# Side-chain swaps in an antibody Fv against a bacterial DUF2087 domain

A surface that mixes carboxylates with aromatic rings poses an awkward chemical problem. Covering the rings frees them from water, but covering the neighbouring acids is costly unless the binder supplies new polar partners. The site studied here, on a bacterial DUF2087 domain-containing protein, had this character: an acidic loop containing a phenylalanine lay beside helices bearing both polar and hydrophobic side chains.

Target sequence: MSELIDEFDGILRWPKKRSDKEIVVQWLSTKFDFDKKYSESEVNEIINQHHSFADIALLRRELISRKYMLRKDDGSQYWKIDQ

Starting Fv: VH: EVQLVQSGAEVKKPGASVKVSCKASGYTFTDHGIYWVRQAPGQGLEWIGEIYPKSGISNFNEKFKSRATLTVDTSTSTAYLELSSLRSEDTAVYYCARLYKRAYWGQGTLVTVSS VL: DIQMTQSPSSLSASVGDRVTITCKASQNINFFLAWFQQKPGKAPKGLIRSASTLDSGVPSRFSGSGSGTDFTLTISSLQPEDFATYYCQQSFSYPLTFGQGTKVEIK

Backbone model:
Amino acid sequence: MSELIDEFDGILRWPKKRSDKEIVVQWLSTKFDFDKKYSESEVNEIINQHHSFADIALLRRELISRKYMLRKDDGSQYWKIDQ
Amino acid sequence: EVQLVQSGAEVKKPGASVKVSCKASGYTFTDHGIYWVRQAPGQGLEWIGEIYPKSGISNFNEKFKSRATLTVDTSTSTAYLELSSLRSEDTAVYYCARLYKRAYWGQGTLVTVSS
Amino acid sequence: DIQMTQSPSSLSASVGDRVTITCKASQNINFFLAWFQQKPGKAPKGLIRSASTLDSGVPSRFSGSGSGTDFTLTISSLQPEDFATYYCQQSFSYPLTFGQGTKVEIK
């Protein structure tokens, strides 16, 4: 567990195990506020500060596909959901 | 190498505002968030909020959300905390910190609120 | 909000003693727990992150353990420079919260 996430440096690598992928993406979702709307660049900044392997697009896609966040089709606005 | 240098002590009256600065050096300022924490005399630590320097996005402890503003000036590598509608219970040492990799803290800024 | 409760609030110890401080979270925070040391008149200093990972430059007499809700900071052989107040802090969810502190004093 601690070899995957440092609480201040973020996700250290993209894990192979499916259950570990769920853990790291769920943890990343906690860095977003339910009451805010984000631009893609704002989402990217938050993701960038919470991982260390330089793959923002992967993590952004995972937040959407796992239903932690939604976005407009054109990517102009992101928001967190509780489902 | 990494340094966070804060502005000097302040004395304020109730109802006033204070703005504390935190100048960063020794790293690329826009790469890492800045945390703000305070400590009332003889008390523990209390998280105020954080700011992401590139976008200016801030997260706040709900306790401070209506009165606190976090900003940055990327041209001077400086973060700011402004706290308005001051009360005597806001008397505290205010710290900025960068916690990425290794924790670095500013030296603290004493804000005294008295009538 | 996640409440962090430290035990004890203070303790007296001699140089060379083994010191143990506990921190309990009001809910599961996995391993997202840091320890900070603070001396009077000084800013806090990071000791441990991720429950058990020593910050750079921190002596090996400091160790952390635990996960979930129960965490421990241990100083294996207390040194004169270790007399300070110690704080745990969770970073699992906002707002970030600290324990109330444990003061380690000279016996």
């Amino acid at each position: 567990m601690s070899e995957l996430i440092d609480e201040f440096d973020g996700i250290l690598r993209w894990p192979k195990k499916r259950s570990d992928k769920e853990i790291v993406v769920q943890w990343l979702s906690t860095k977003f506020d339910f009451d805010k709307k984000y631009s893609e660049s704002e989402v990217n900044e938050i993701i960038n500060q919470h991982h260390s392997f330089a793959d923002i697009a992967l993590l952004r896609r995972e937040l959407i596909s796992r239903k932690y966040m939604l976005r407009k089709d054109d990517g102009s606005q992101y928001w967190k959901i509780d489902q | 190498e990494v340094q966070l240098v804060q502005s000097g002590a302040e004395v304020k009256k109730p109802g006033a505002s204070v703005k504390v600065s935190c100048k960063a050096s020794g790293y690329t300022f826009t790469d890492h968030g800045i945390y703000w924490v305070r400590q009332a005399p003889g008390q523990g630590l209390e998280w105020i909020g954080e700011i992401y320097p590139k976008s200016g996005i801030s997260n706040f402890n709900e306790k401070f959300k209506s009165r606190a503003t976090l900003t940055v000036d990327t041209s001077t590598s400086t973060a700011y905390l402004e706290l308005s509608s001051l009360r005597s219970e806001d008397t505290a040492v205010y710290y900025c910190a960068r916690l990425y990799k290794r924790a670095y803290w500013g030296q603290g800024t004493l804000v005294t609120v008295s009538s | 909000d996640i409440q962090m409760t430290q035990s004890p609030s203070s303790l007296s110890a001699s140089v060379g003693d083994r010191v143990t401080i506990t921190c309990k979270a009001s809910q599961n925070i996995n391993f997202f727990l840091a320890w900070f040391q603070q001396k009077p008149g000084k800013a806090p200093k990071g000791l441990i992150r991720s429950a058990s990972t020593l910050d750079s430059g921190v002596p090996s007499r400091f160790s952390g353990s635990g996960s979930g809700t129960d965490f421990t900071l241990t100083i294996s052989s207390l040194q004169p420079e270790d007399f300070a107040t110690y704080y745990c802090q969770q970073s699992f969810s906002y707002p970030l919260t600290f324990g109330q502190g444990t003061k380690v004093e000279i016996k």

Binder residues carry the prefix HC (heavy chain) or LC (light chain) and are numbered sequentially along each chain, while unprefixed residues belong to the target. Every structure and outcome here came from a model's prediction of the interface, and none was measured at the bench. Each candidate was built from, and compared with, the best design so far, called the parent.

In the starting complex, the light chain and CDR-H3 faced the loop spanning D6, E7, F8 and D9. CDR-H2 lay along the helix carrying E45, Q49 and H50, and CDR-L1 reached M1, I5 and W27.

## The light chain around CDR-L2

The first candidate, LC R49T, produced a large predicted loss. The framework arginine had formed salt bridges with D6 and D9 while lying against E7 and F8, and with threonine in its place the model could not dock the Fv with confidence. Threonine is short and uncharged, so the swap probably removed an anchor on which this starting arrangement depended.

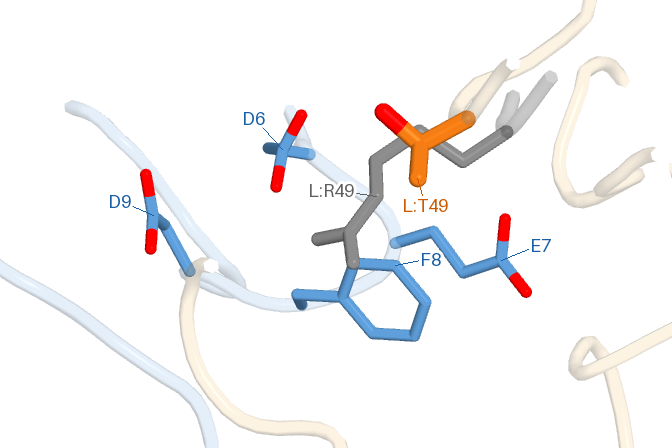
LC R49T beside target D6, E7, F8 and D9, with the old side chain in gray, the new one in orange and target residues in blue. Throughout, dashed lines are the polar contacts of just the one model drawn; the discussion ignores those that don't recur across predictions.

LC A51G left the prediction essentially unchanged. The alanine had only grazed E7, and glycine made no lasting contact with the target. Elsewhere, HC Y52 came away from H50. The methyl group appeared to contribute little, and the starting design remained the parent.

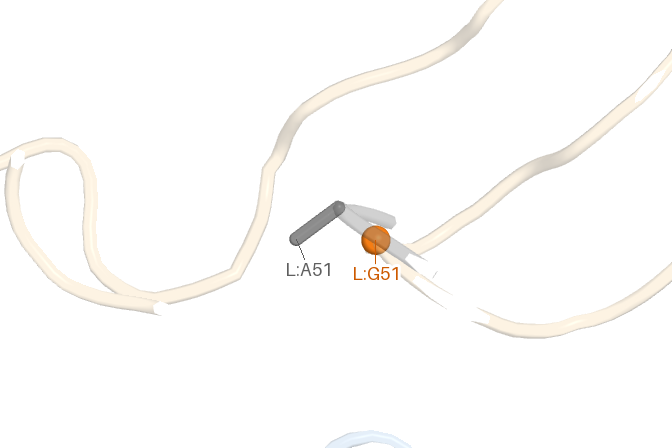
LC A51G, with no target residue near enough to be drawn.

## CDR-H1, CDR-H3 and the light-chain loops

HC G33H/LC S93L outperformed the parent in silico. The glycine had offered only a backbone hydrogen bond to Q49. Histidine lay against D9, hydrogen-bonded to it through both side chain and backbone, and also bonded to the backbone of Q49. On the light chain, leucine rested on T30, where serine had made no consistent contact.

The pose shifted as well: HC H32 engaged D9 and HC Y35 bonded to the backbone of F8, while HC Y52 left E45, I46 and H50. An imidazole can donate a hydrogen bond to a carboxylate, and leucine can cover a threonine's methyl group, so either swap could have helped. Both were carried into the new parent.

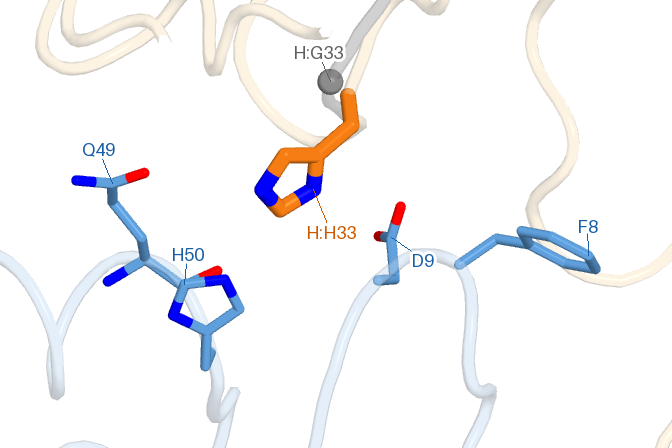
HC G33H with target F8, D9, Q49 and H50, the old binder laid onto the new pose.

With HC L99E/Y100W, the design was much less likely to bind, by the model. The leucine had rested against F8 and the tyrosine against D6 and D9, but the candidate had no reliable placement on the target. Glutamate would have replaced a hydrophobic partner of F8 with a negative charge near an already acidic loop, and tryptophan may have fitted poorly. The two effects could not be separated.

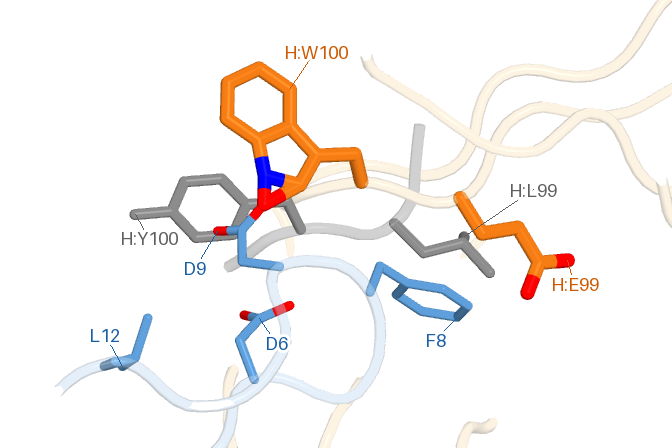
HC L99E/Y100W near target D6, F8, D9 and L12.

LC L33T/S91R also underperformed by a wide margin in silico. LC L33 had made only glancing contact with E7, whereas LC S91 had hydrogen-bonded to E7 and fitted against both E7 and F8. No dependable complex emerged after the swaps. Arginine complements glutamate in charge but may have been too large for the serine's space, and the threonine could also have disturbed CDR-L1.

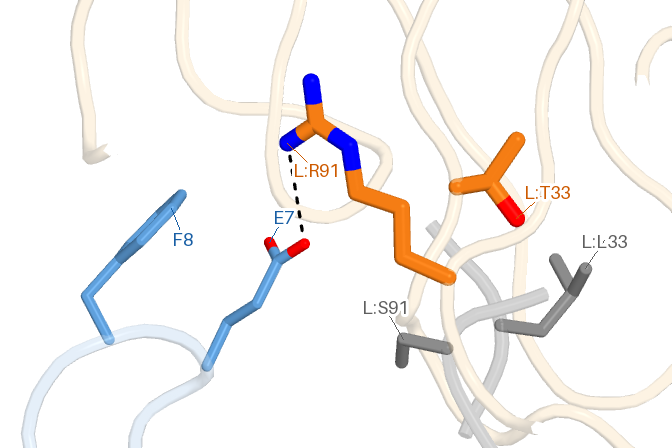
LC L33T/S91R beside target E7 and F8.

A large predicted loss followed HC K101P. The lysine had hydrogen-bonded to D6 through its backbone, and proline held no contact with the target. LC S91 lost its bond to E7 and its contact with F8, and LC Y94 lost its bond to H50, although HC Y100 gained contact with L12 and LC F31 with I5. Proline lacks an amide hydrogen and restricts the main chain, so it may have both removed a donor and reshaped CDR-H3.

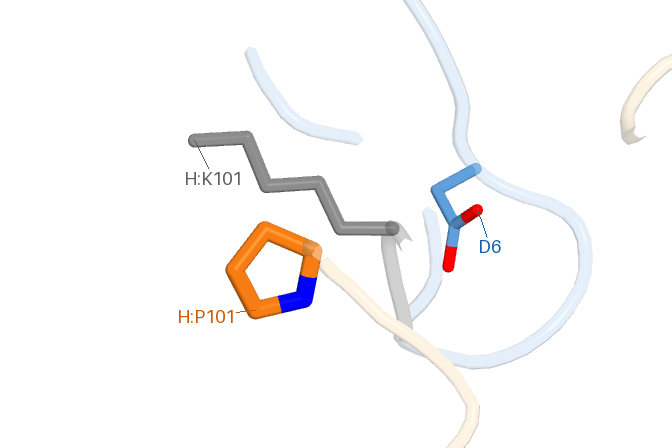
HC K101P next to target D6.

## CDR-L3 beside K31 and H50

LC Y94D made binding less likely, by the model. The tyrosine had lain along K31 and hydrogen-bonded to H50, whereas aspartate kept neither contact. No salt bridge formed with the nearby lysine. The short acid probably lacked both the reach of tyrosine and the flat surface that a ring presents to a lysine's carbon chain.

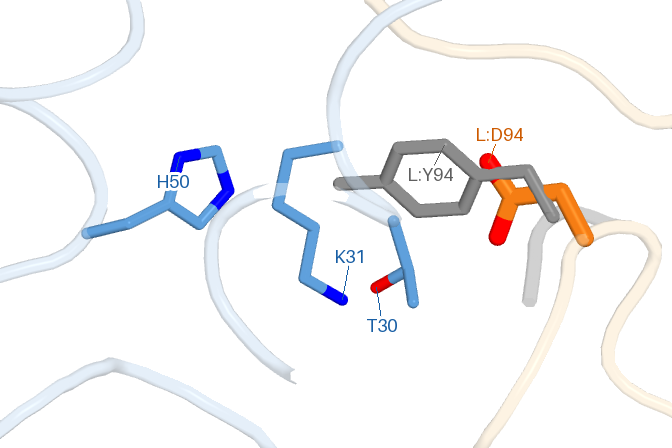
LC Y94D with target T30, K31 and H50.

The longer acid, LC Y94E, likewise gave a predicted loss. Glutamate only brushed K31 and did not replace the bond to H50, and LC S91 lost contact with F8. Together, the two candidates suggested that the ring and its hydroxyl served this position better than an opposite charge did. The parent kept its tyrosine.

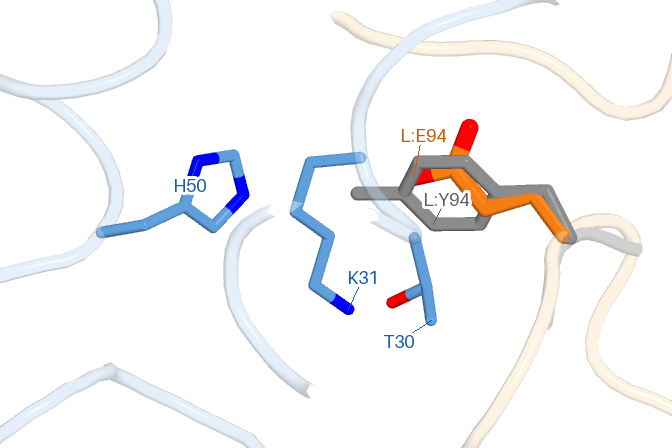
LC Y94E with target T30, K31 and H50.

## CDR-H3 against D6 and D9

HC Y100I fell far below the parent in silico. Tyrosine had spanned D6 and D9, while isoleucine reached only D9. HC H32 and HC H33 also stopped lying against D9, and the backbone bond from HC H33 to that residue disappeared. New contacts from HC H33 to Q49 and from HC S55 to E45 did not compensate. The tyrosine therefore seemed to help position D9 for its CDR-H1 partners, in addition to making its own contacts.

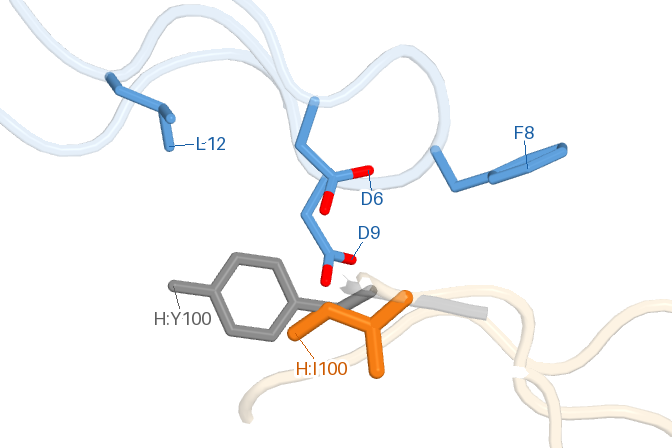
HC Y100I near target D6, F8, D9 and L12.

For HC Y100L/LC F32V, the model again predicted a large loss. The parent's HC Y100 had covered D6 and D9, and its LC F32 had contacted I5, E7 and W27. With both rings replaced by smaller aliphatic groups, the position of the Fv became uncertain. Lost surface complementarity was a plausible cause, though the share of each swap was unknown.

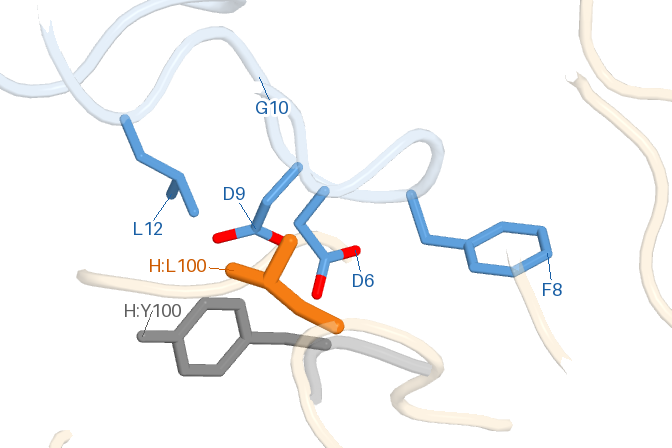
HC Y100L from this candidate, laid onto the earlier design's pose, with target D6, F8, D9, G10 and L12.

HC Y100R was far less likely to bind than the parent, by the model. Arginine formed a salt bridge with D9, bonded to its backbone and lay against F8 and D9, but it gave up the tyrosine's contact with D6. HC H32 lost its hold on D9, and HC H33 lost its backbone bond to it. Additions elsewhere, including bonds from HC K101 to D9 and from HC H33 to Q49, did not make up the difference. The salt bridge apparently came at the expense of the existing network around D9, and the parent was unchanged.

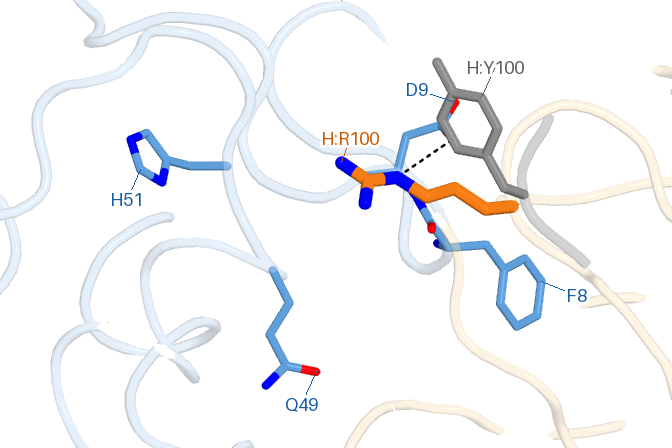
HC Y100R with target F8, D9, Q49 and H51, the old binder laid onto the new pose.

## CDR-H2 along the helices

HC N59Y/LC R49T delivered a large predicted gain. The asparagine had scarcely reached Q49, whereas tyrosine lay against K31 and H50 and hydrogen-bonded to the backbone of K31, linking two helices. At LC 49, threonine gave up the arginine's salt bridge with D6 and retained only light contact with E7 and F8. HC S55 engaged E45 and Q49, and LC F31 met I5, while LC Y94 lost its bond to H50.

LC R49T alone had been very costly in the starting design. By this stage, however, CDR-H1 held D9 and the arginine no longer bridged to it, which may have made the arginine dispensable. The new tyrosine offered the more obvious explanation for the gain, but neither swap was tested alone on this parent. Both were carried forward.

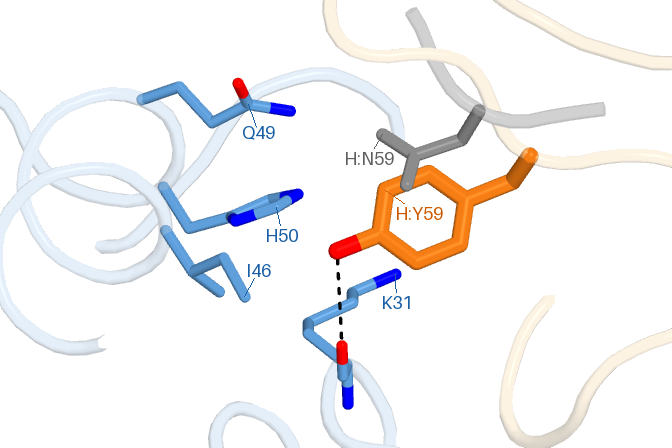
HC N59Y among target K31, I46, Q49 and H50.

HC I57L/Y100W underperformed the new parent in silico. Isoleucine had touched both E45 and Q49, while leucine kept only Q49, and HC S55 also slipped off E45. Tryptophan preserved the tyrosine's contacts with D6 and D9. The visible damage thus lay along the helix, where the altered branching may have fitted less well, although a cost from the larger ring could not be excluded.

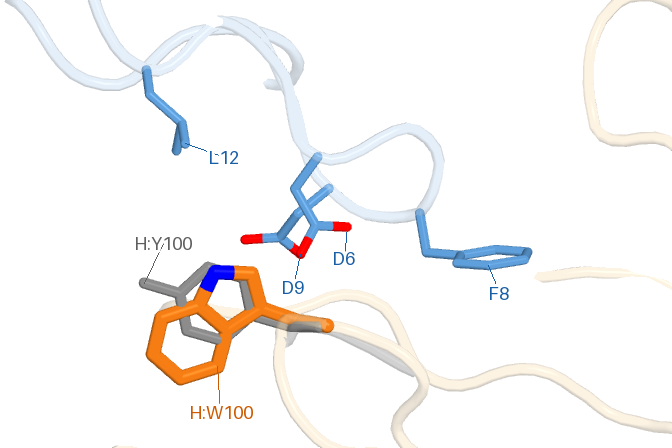
HC Y100W from this candidate near target D6, F8, D9 and L12.

The candidate HC Y59L/LC F32L suffered a large predicted loss. Leucine at HC 59 met E45 and Q49 in place of K31 and H50, and it had no hydroxyl with which to bond to the K31 backbone. At LC 32, phenylalanine had contacted I5, E7, I23 and W27, of which leucine retained only E7. The pose moved, bringing HC H33 to H51 and S52 and drawing HC Y52 and HC S55 off their helical contacts. The two rings had probably helped to fix the orientation of the Fv, but their separate roles were not resolved.

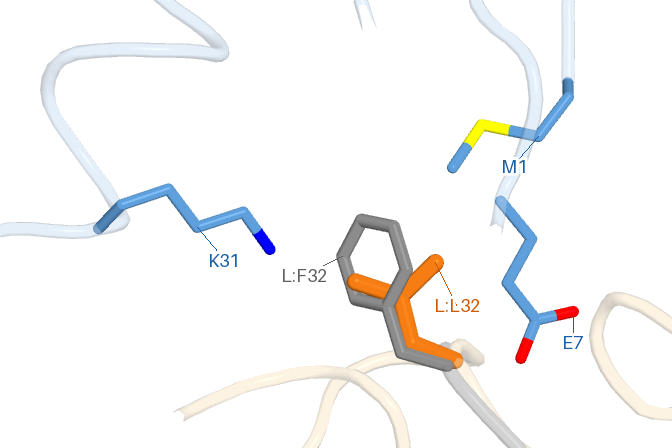
LC F32L with target M1, E7 and K31, the old binder laid onto the new pose.

## The light-chain loops from I23 to F8

LC N30H made the design more likely to bind, by the model. Histidine retained the asparagine's hydrogen bond to Q26 and added contact with I23. Nearby, LC F92 exchanged its interactions with T30 for contact with W27. The imidazole appeared to suit a boundary between polar and hydrophobic surface, since it could satisfy the glutamine while covering the isoleucine. This candidate became the parent.

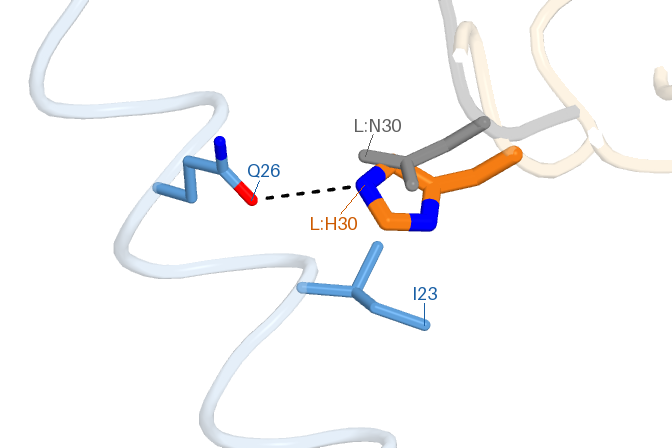
LC N30H beside target I23 and Q26.

A predicted loss came with LC T49I/S91G. Isoleucine settled against F8, which threonine had only skimmed. Glycine made a backbone bond to W27 but forfeited the serine's hydrogen bond to E7 and its fit against E7 and F8. LC F36 also reached F8, and LC S50 bonded to the backbone of I5. Depriving E7 of a hydroxyl partner may have outweighed these additions, although the isoleucine could also have contributed to the loss.

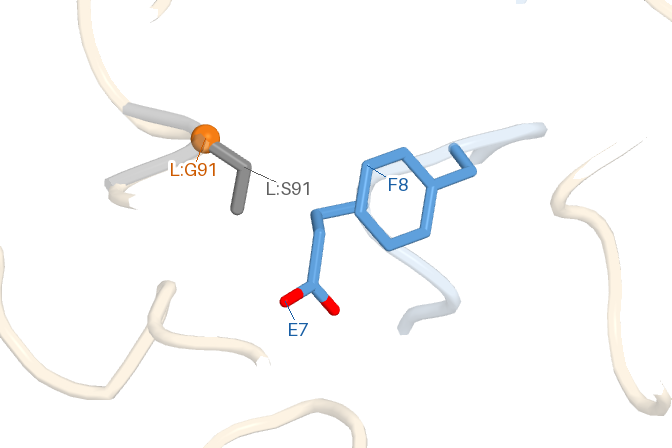
LC S91G with target E7 and F8.

LC F32E/L93R strongly underperformed in silico. Glutamate abandoned the phenylalanine's contacts with I5, E7 and I23, hydrogen-bonded to W27 and formed a salt bridge with K31. Arginine left the leucine's place on T30, engaged K31 and formed a salt bridge with D33. The Fv shifted, and HC H33 lost its side-chain bond to D9 as the heavy chain moved toward H51 and S52. Exposed ion pairs in a displaced pose were probably a poor substitute for the parent's hydrophobic contacts.

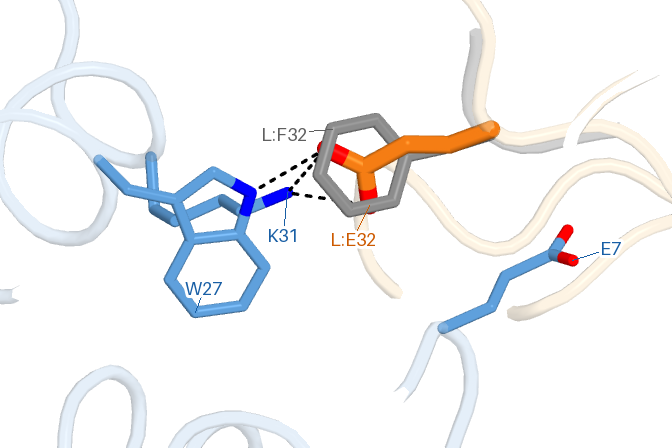
LC F32E with target E7, W27 and K31, the old binder laid onto the new pose.

HC H32S/LC Q89W was about level with the parent in silico. The histidine had lain against D9 and hydrogen-bonded to it, whereas serine barely reached it. At LC 89, tryptophan contacted F8, as glutamine had done. Either both swaps mattered little or the larger ring offset the weaker hold on D9, and the contacts did not distinguish these readings. The parent was retained.

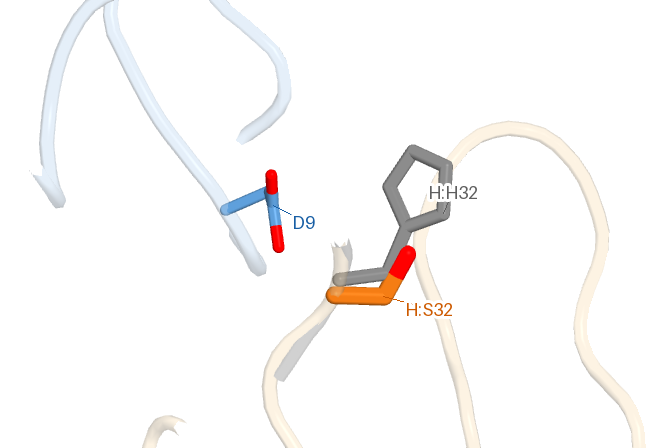
HC H32S next to target D9.

## The resulting interface

The best design overall was the candidate that introduced LC N30H. It carried HC G33H/N59Y and LC N30H/R49T/S93L, had a confidently modelled interface, and represented a large predicted gain over the start.

Final Fv: VH: EVQLVQSGAEVKKPGASVKVSCKASGYTFTDHHIYWVRQAPGQGLEWIGEIYPKSGISYFNEKFKSRATLTVDTSTSTAYLELSSLRSEDTAVYYCARLYKRAYWGQGTLVTVSS VL: DIQMTQSPSSLSASVGDRVTITCKASQNIHFFLAWFQQKPGKAPKGLITSASTLDSGVPSRFSGSGSGTDFTLTISSLQPEDFATYYCQQSFLYPLTFGQGTKVEIK

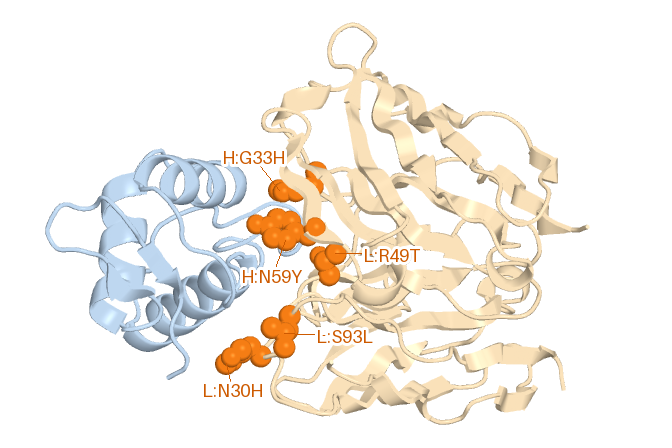
The whole final complex, with the target in pale blue, the binder in pale orange and the side chains that differ from the start as orange spheres.

## What the predictions favored at this site

On the acidic loop, the predictions favored closely fitted hydrogen-bonding groups. D9 was held by histidines at HC 32 and HC 33, although the former could be replaced with little net change when LC Q89W accompanied it. Tyrosine at HC 100 spanned D6 and D9, and the backbone of HC 101 bonded to D6. E7 was served by small hydroxyl side chains at LC 50 and LC 91, while F8 lay against HC L99, HC Y35 and the light chain.

On the helices, the favored designs used rings that covered surface, often while making a hydrogen bond. Tyrosines at HC 59 and LC 94 met K31, with the former also reaching H50. Histidine at LC 30 spanned I23 and Q26, and phenylalanine at LC 32 covered I5, I23 and W27. Leucine at LC 93 and isoleucine at HC 57 supplied aliphatic contacts with T30 and with E45 and Q49, respectively.

The predictions disfavored proline at HC 101, acids at LC 94, and isoleucine or arginine at HC 100. Paired swaps that removed the ring at LC 32, replaced the serine at LC 91 or put an acid at HC 99 also fared poorly. Charge matching alone was an unreliable guide, since both candidates that gained salt bridges lost heavily in silico. The arginine at LC 49 mattered in the starting pose and was given up successfully only alongside HC N59Y, after CDR-H1 had taken hold of D9.